An arginine juts from a helix of 7,8-dihydroneopterin aldolase from a Lentisphaerota bacterium, beside a leucine and a proline in nearby loops. The binder designed against this site is a nanobody. All structures and outcomes here are computed, and none has been measured.

Target sequence: MAERPLDRIRIRDWDLACLVGVYEEERRAPRTIRVDLTIHLTPADRHDDLARTVDYARLQQAIAEALAATAYRLIESVAERIAAVVLNDTRVAAVTVCVGKPGALPGARTVEVEITRSRENGLT

Starting nanobody, numbered sequentially along the chain: QVQLVESGGGLVQAGGSLRLSCAASGFISRRAYLAWYRQAPGKEREWVAAIFAASGEIKYADSVKGRFTISRDNAKNTVYLQMNSLKPEDTAVYYCYVLSVGEYWGQGTQVTVSA

A model of the two together, with the target as the first chain:
């Protein structure tokens, strides 16, 4: 029998302030980054009940607070931090995080990193 | 919500001093980023100084280093900018900035340094 695909929540084109970069001017003051999330949910009967699914508004706040606390050197590290915050919710089976740094490379509109992290076997 | 109110601006002669205050209403995370920016007429907003509240690390723009001191009073929920040895090029509207769960800006306070 075929397995049913997991339900997904997508947060797209999310601009937020983040301290990220290797140059001193980037490490001392925040800049706008762009975040896209695809959140794969564990199977559940949700019964129109917020307590049975990911509260994406609270998740957004948790990510914003986590990123405000630290200056990062690499957008890869920002993506890892976001993924860790998302995976703290046991209703999340996997997350794909895309972090963009607009204007970071002369002539390019943006530079992006995309990672996928899952709850499988990696968190005991 | 957080509201930020700056005070302490005014007119001062070159070489003088002013102390800016930024009082916050509402909760500010102990891990917040606290900063002062300034904007002179016709110019882009310029970063001046910041405190990383979690670590206590403080940073200054080269143009103000040694003359300006940023500080905070957690009990009063207030950020300060002590400005000494003021120069005409320090003339600007000074803005308080807080990055916590979100971004918060004050309405600004005018500092004018006359020759």
């Amino acid at each position: 029998m075929a397995e049913r695909p997991l339900d997904r929540i997508r947060i797209r084109d999310w601009d937020l302030a983040c301290l990220v970069g290797v140059y001193e001017e980037e490490r001392r003051a925040p800049r706008t980054i762009r975040v896209d999330l695809t959140i794969h949910l564990t199977p559940a009967d949700r019964h129109d009940d917020l307590a049975r699914t990911v509260d994406y508004a609270r998740l957004q706040q948790a990510i914003a607070e986590a990123l405000a606390a630290t200056a990062y050197r690499l957008i890869e590290s920002v993506a890892e931090r976001i993924a860790a915050v998302v995976l703290n919710d046991t209703r999340v089976a996997a997350v794909t995080v895309c972090v963009g740094k607009p204007g970071a490379l002369p002539g390019a509109r943006t530079v992006e990193v995309e990672i996928t992290r899952s709850r499988e076997n990696g968190l005991t | 919500q957080v509201q930020l109110v700056e005070s302490g601006g005014g007119l001062v002669q070159a070489g003088g001093s002013l102390r800016l205050s930024c009082a916050a209403s509402g909760f500010i995370s102990r891990r917040a980023y606290l900063a002062w920016y300034r904007q002179a007429p016709g110019k882009e907003r310029e970063w001046v100084a910041a405190i990383f509240a979690a670590s206590g690390e403080i940073k200054y723009a080269d143009s103000v280093k040694g003359r300006f001191t940023i500080s905070r009073d957690n009990a009063k929920n207030t950020v300060y900018l002590q400005m000494n040895s003021l120069k005409p090029e320090d003339t600007a509207v000074y803005y308080c900035y807080v990055l916590s769960v979100g971004e918060y800006w004050g309405q600004g306070t005018q500092v004018t340094v006359s020759a």

What does Glu103Ile do in the nanobody's CDR3, where the glutamate rests against the target's Ala17? The modelled interface deteriorates sharply, and no reliable pose emerges. A hydrophobic neighbour might seem to suit alanine, so this contact does not explain the result.

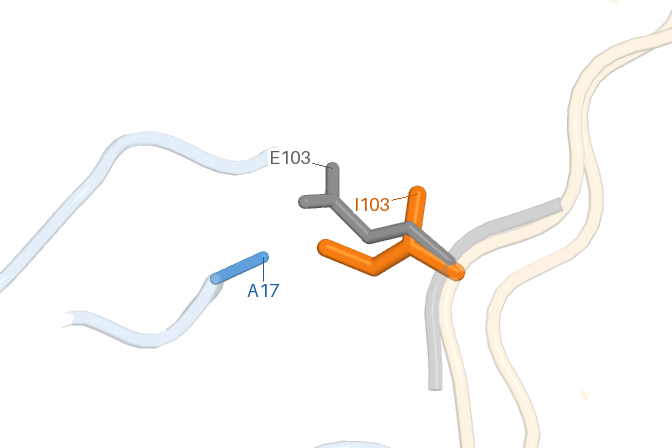
Glu103Ile on the lead's pose by target Ala17, with the old side chain gray, the new one orange and target residues blue. These views use one predicted model apiece and draw its polar contacts as dashes; a bond that most other predictions lack is treated as absent in the text.

Can Leu99Asp work in CDR3, where the leucine lies against target Ala17 and Pro30? The modelled interface deteriorates greatly, leaving the binder's placement uncertain. These nonpolar partners probably cannot compensate a carboxylate for the water it sheds.

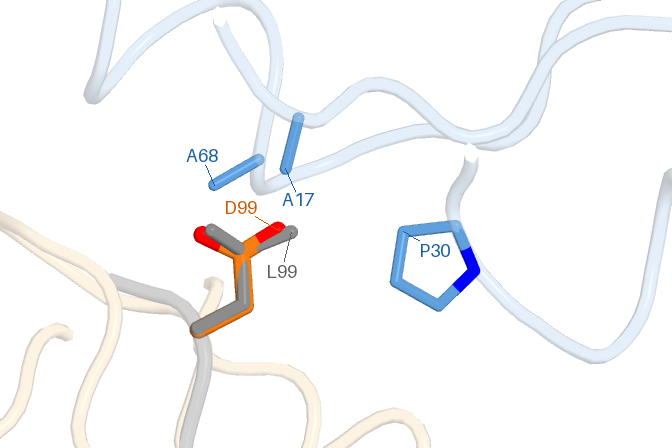
Leu99Asp on the lead's pose, with target Ala17, Pro30 and Ala68.

How does Phe52Tyr fare in CDR2, where the ring meets target Leu19 and the helical arginine, Arg28? One added hydroxyl makes the modelled interface deteriorate steeply. Tyrosine keeps Leu19 and hydrogen-bonds to the backbone of target Arg27, but leaves Arg28, while binder Lys59 loses its salt bridge to target Glu24. Satisfying the hydroxyl may shift the binder.

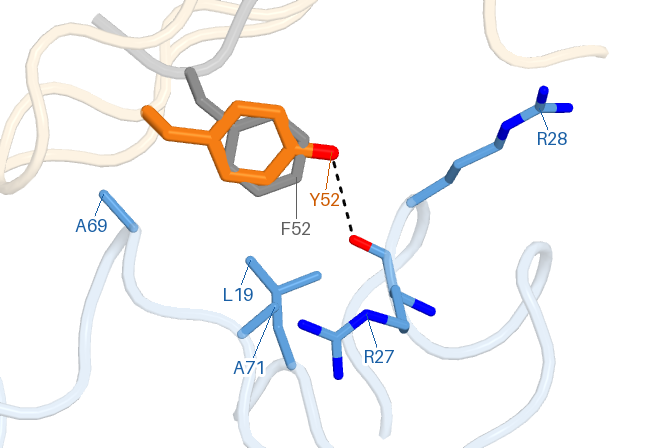
Phe52Tyr with target Leu19, Arg27 and Arg28.

Tyr33, in CDR1, touches target Leu19, Arg28 and Pro30 and hydrogen-bonds to the Arg28 backbone, so what follows from Tyr33Arg? The modelled interface deteriorates severely, with no dependable pose. A flexible cation is probably a poor replacement for a ring between nonpolar residues and another arginine.

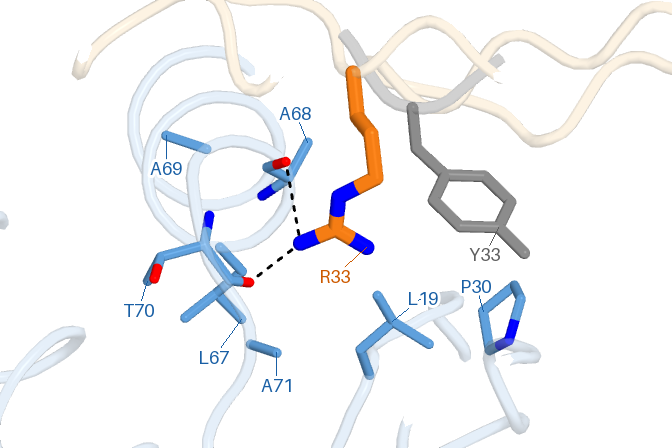
Tyr33Arg with target Leu19, Pro30 and Leu67 to Ala71.

What about Lys59Arg in CDR2, where the lysine pairs with target Glu24 and leans on Arg28? The modelled interface holds about level, and the starting design remains the current lead. Arginine gives up both contacts and nears the like charge of target Arg27. New contacts from CDR1 to target Glu65 and Ala69 may offset this.

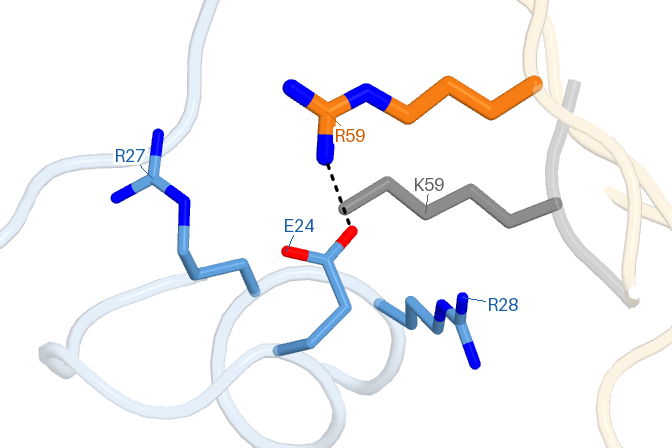
Lys59Arg with target Glu24, Arg27 and Arg28.

Can Tyr33Asn cover for the tyrosine's contacts with target Leu19, Arg28 and Pro30? The modelled interface deteriorates drastically, and the pose is unresolved. Asparagine can hydrogen-bond but probably lacks the necessary reach and surface.

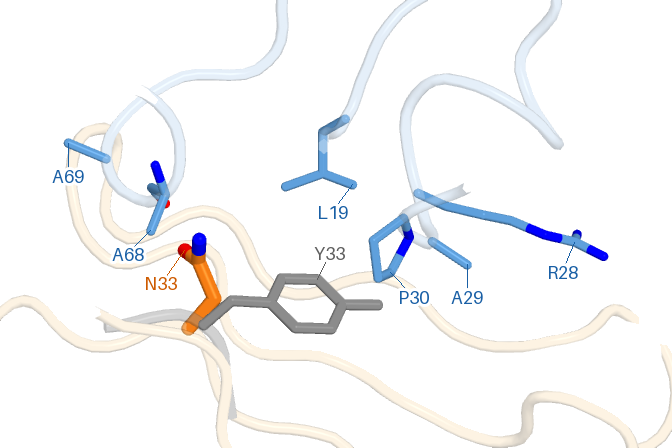
Tyr33Asn on the lead's pose, with target Leu19, Arg28 and Pro30.

What comes of Tyr33Gly + Ser100Asn, which removes that ring and enlarges a CDR3 serine grazing target Ala64, Glu65 and Ala68? Again the modelled interface deteriorates heavily, without a credible pose. Losing the ring could suffice, given the earlier trials, but the asparagine's share is unknown.

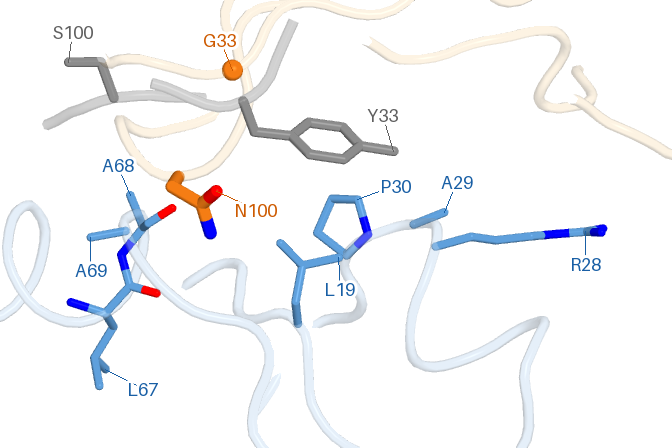
Tyr33Gly + Ser100Asn on the lead's pose, with target Leu19, Arg28, Pro30 and Ala68.

How does Ser29Asn + Tyr33Phe do, changing a CDR1 serine that brushes target Glu65 and removing the hydroxyl from the ring beside target Arg28? The modelled interface deteriorates, though less steeply. Asn29 hydrogen-bonds to Glu65, but Phe33 retains only target Leu19, and binder Lys59 loses its contacts. The hydroxyl plausibly holds the ring in place, although this pair does not isolate it.

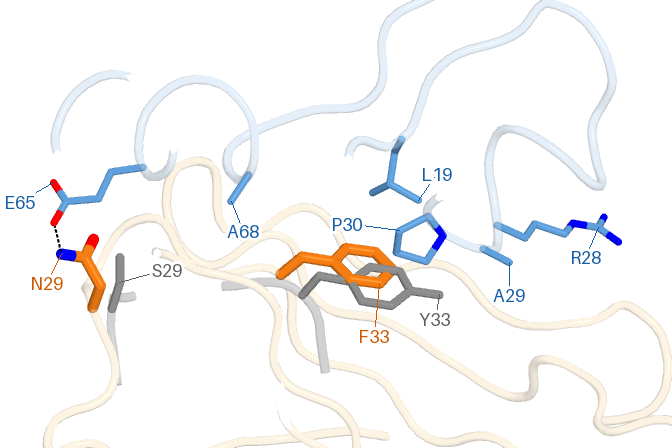
Ser29Asn + Tyr33Phe with target Leu19, Arg28, Pro30 and Glu65.

Arg31, in CDR1, skims target Ala68, Ala69 and Thr70, and Glu103 meets target Ala17, so what does Arg31Pro + Glu103Leu bring? The modelled interface deteriorates greatly, and no pose is trustworthy. Proline may distort the loop, or the glutamate may be missed.

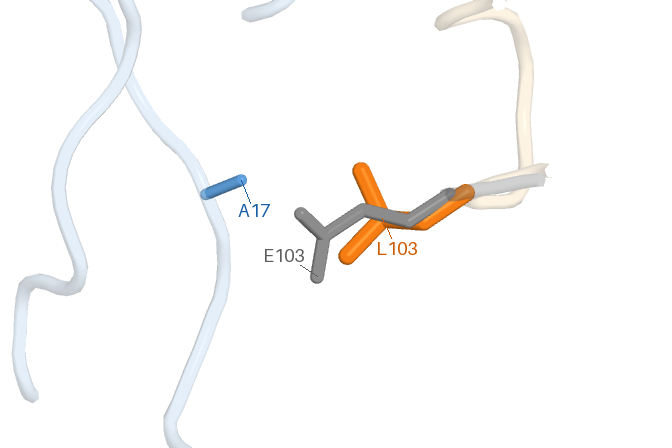
Glu103Leu on the lead's pose, with target Ala17.

What if Glu103Arg reverses the charge beside target Ala17? The modelled interface deteriorates sharply, with no settled placement. Every replacement so far removes the acid, suggesting that it matters, perhaps to the shape of CDR3.

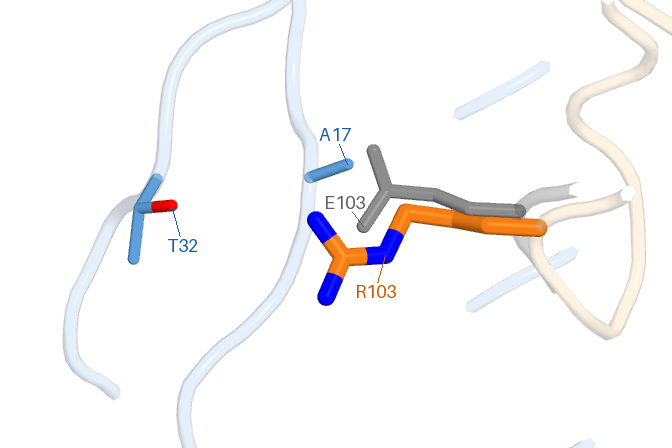
Glu103Arg with target Ala17 and Thr32.

How does Arg31Gln + Leu99Arg perform, altering a light contact with target Ala68 to Thr70 and a firmer one with target Ala17 and Pro30? The modelled interface deteriorates severely and yields no convincing pose. As with aspartate, a charge at binder position 99 probably suits this nonpolar patch poorly, though glutamine may contribute.

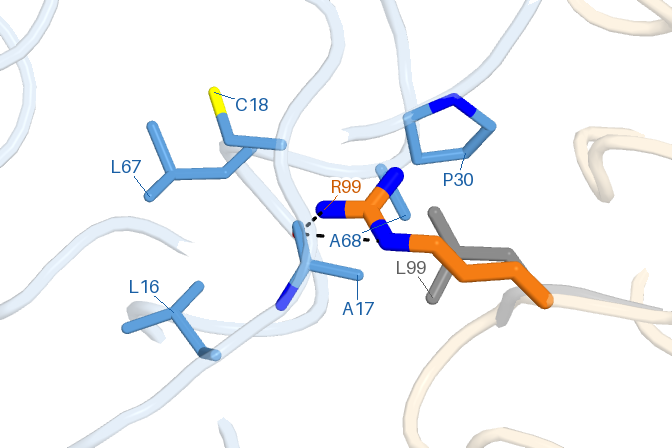
Leu99Arg with target Ala17, Pro30 and Ala68.

What happens with Ser29Asn + Lys59Tyr, replacing the serine near target Glu65 and the lysine touching target Glu24 and Arg28? The modelled interface improves, and this pair becomes the current lead. Asn29 hydrogen-bonds to Glu65, Tyr59 lies against Arg28, and binder Arg31 and Phe52 engage target Ala69. An aromatic face may suit arginine well enough to repay the lost salt bridge, but neither substitution is tested alone.

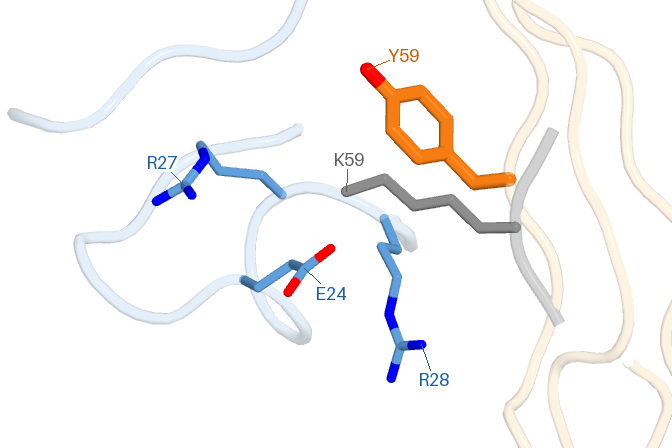
Lys59Tyr with target Glu24, Arg27 and Arg28.

What does Tyr97Val + Ser100Gln do in CDR3, where the tyrosine touches target Pro30 and the serine skirts target Ala64, Glu65 and Ala68? The modelled interface deteriorates greatly, leaving no reliable pose. Valine may fall short of the proline, or glutamine may crowd the helix.

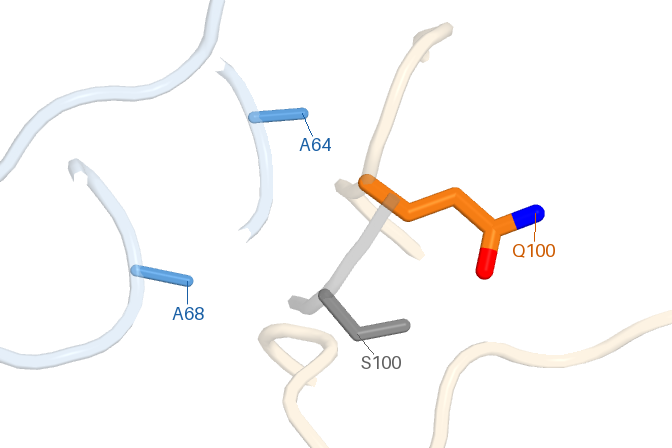
Ser100Gln with target Ala64 and Ala68.

What is the effect of Asn29Met, where the asparagine hydrogen-bonds to target Glu65? The modelled interface improves, and methionine joins Tyr59 in the current lead. Met29 makes no steady target contact, and binder Arg31 lets go of target Ala69, while binder Phe52 reaches target Ala71 and Tyr59 reaches target Glu24. The benefit may be indirect, since the methionine's contacts do not explain it.

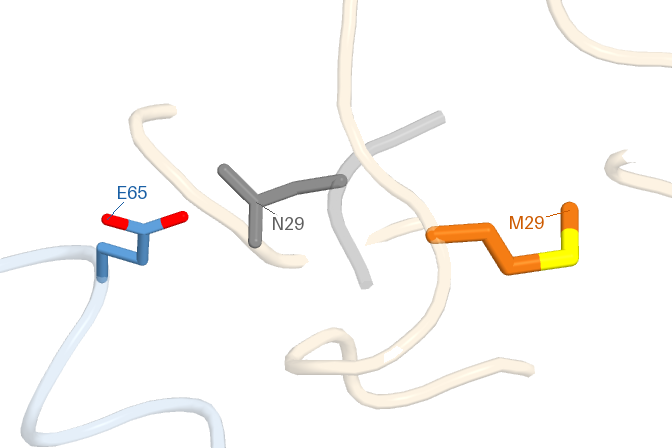
Asn29Met with target Glu65.

How does Ser100Glu fare at the edge of target Ala64, Glu65 and Ala68? The modelled interface deteriorates steeply. The new carboxylate sits near Glu65, and the binder's recent contacts with target Ala71 and Glu24 disappear, plausibly through charge repulsion.

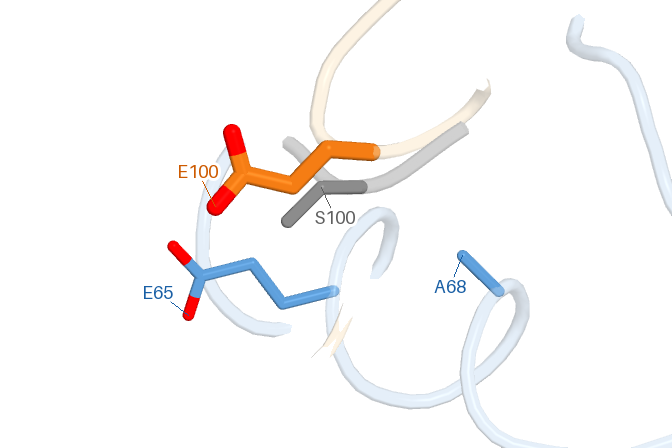
Ser100Glu with target Glu65 and Ala68.

Arg31 now rests on target Glu65, and Tyr59 on target Glu24 and Arg28, so what comes of Arg31Ile + Tyr59Lys? The modelled interface deteriorates heavily. Lysine restores the Glu24 salt bridge but leaves Arg28, Ile31 finds no steady partner, and binder Phe52 loses target Ala69 and Thr70. Either substitution could be responsible.

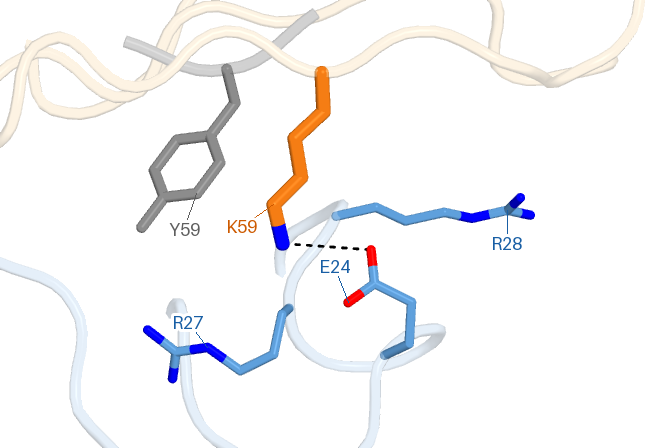
Tyr59Lys with target Glu24, Arg27 and Arg28.

What does Tyr59Glu + Ser100Lys do, charging the position against target Glu24 and Arg28 and the one grazing target Ala64, Glu65 and Ala68? The modelled interface deteriorates sharply. Glu59 forms a salt bridge with Arg28 but approaches the like-charged Glu24, while Lys100 still only brushes the helix. Mixed target charges may make an acid at position 59 awkward, though the lysine could share the blame.

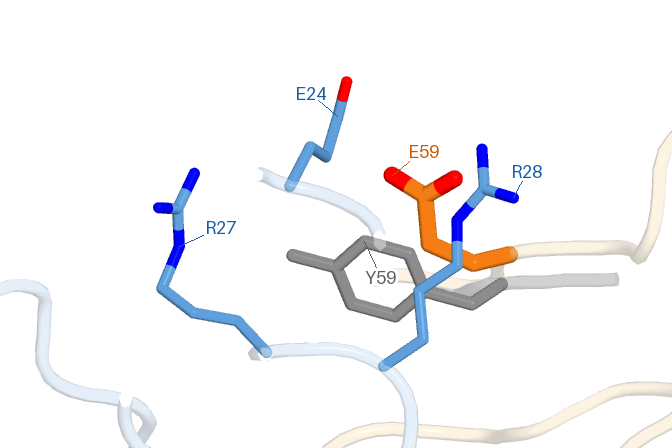
Tyr59Glu with target Glu24, Arg27 and Arg28.

The best design overall carries Ser29Met + Lys59Tyr, and its confidently modelled interface improves greatly on the start.

Final nanobody: QVQLVESGGGLVQAGGSLRLSCAASGFIMRRAYLAWYRQAPGKEREWVAAIFAASGEIYYADSVKGRFTISRDNAKNTVYLQMNSLKPEDTAVYYCYVLSVGEYWGQGTQVTVSA

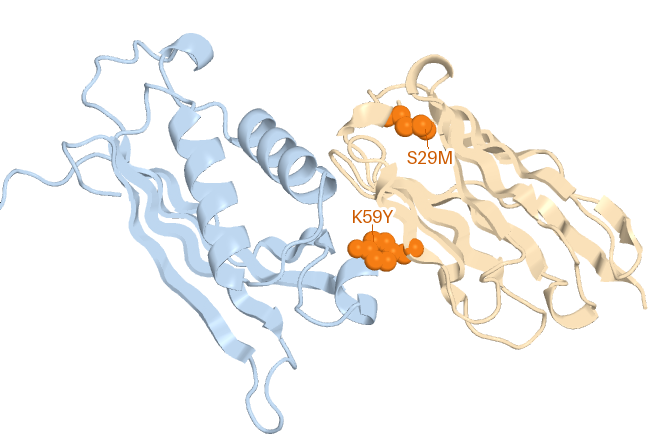
The final complex, with the target pale blue, the binder pale orange and side chains that differ from the start as orange spheres.

For this target, the predictions favor aromatic side chains around its Leu19, Arg28 and Pro30. On the binder, that means Tyr33 with its hydrogen bond to the target backbone, Phe52 without a hydroxyl, and probably Tyr59 and Tyr97. Framework Trp47 against target Arg28 and Ala29, and CDR3 Val101 against target Gln61 and Glu65, complete the surface but are never varied.

The predictions also favor a nonpolar Leu99, an acidic Glu103 and a small Ser100 on the binder, with methionine over asparagine at position 29. Arg31 is worth keeping, although it is only ever replaced alongside another residue. They disfavor charge at binder position 99, an acid near target Glu65, and trading the interface rings for salt bridges.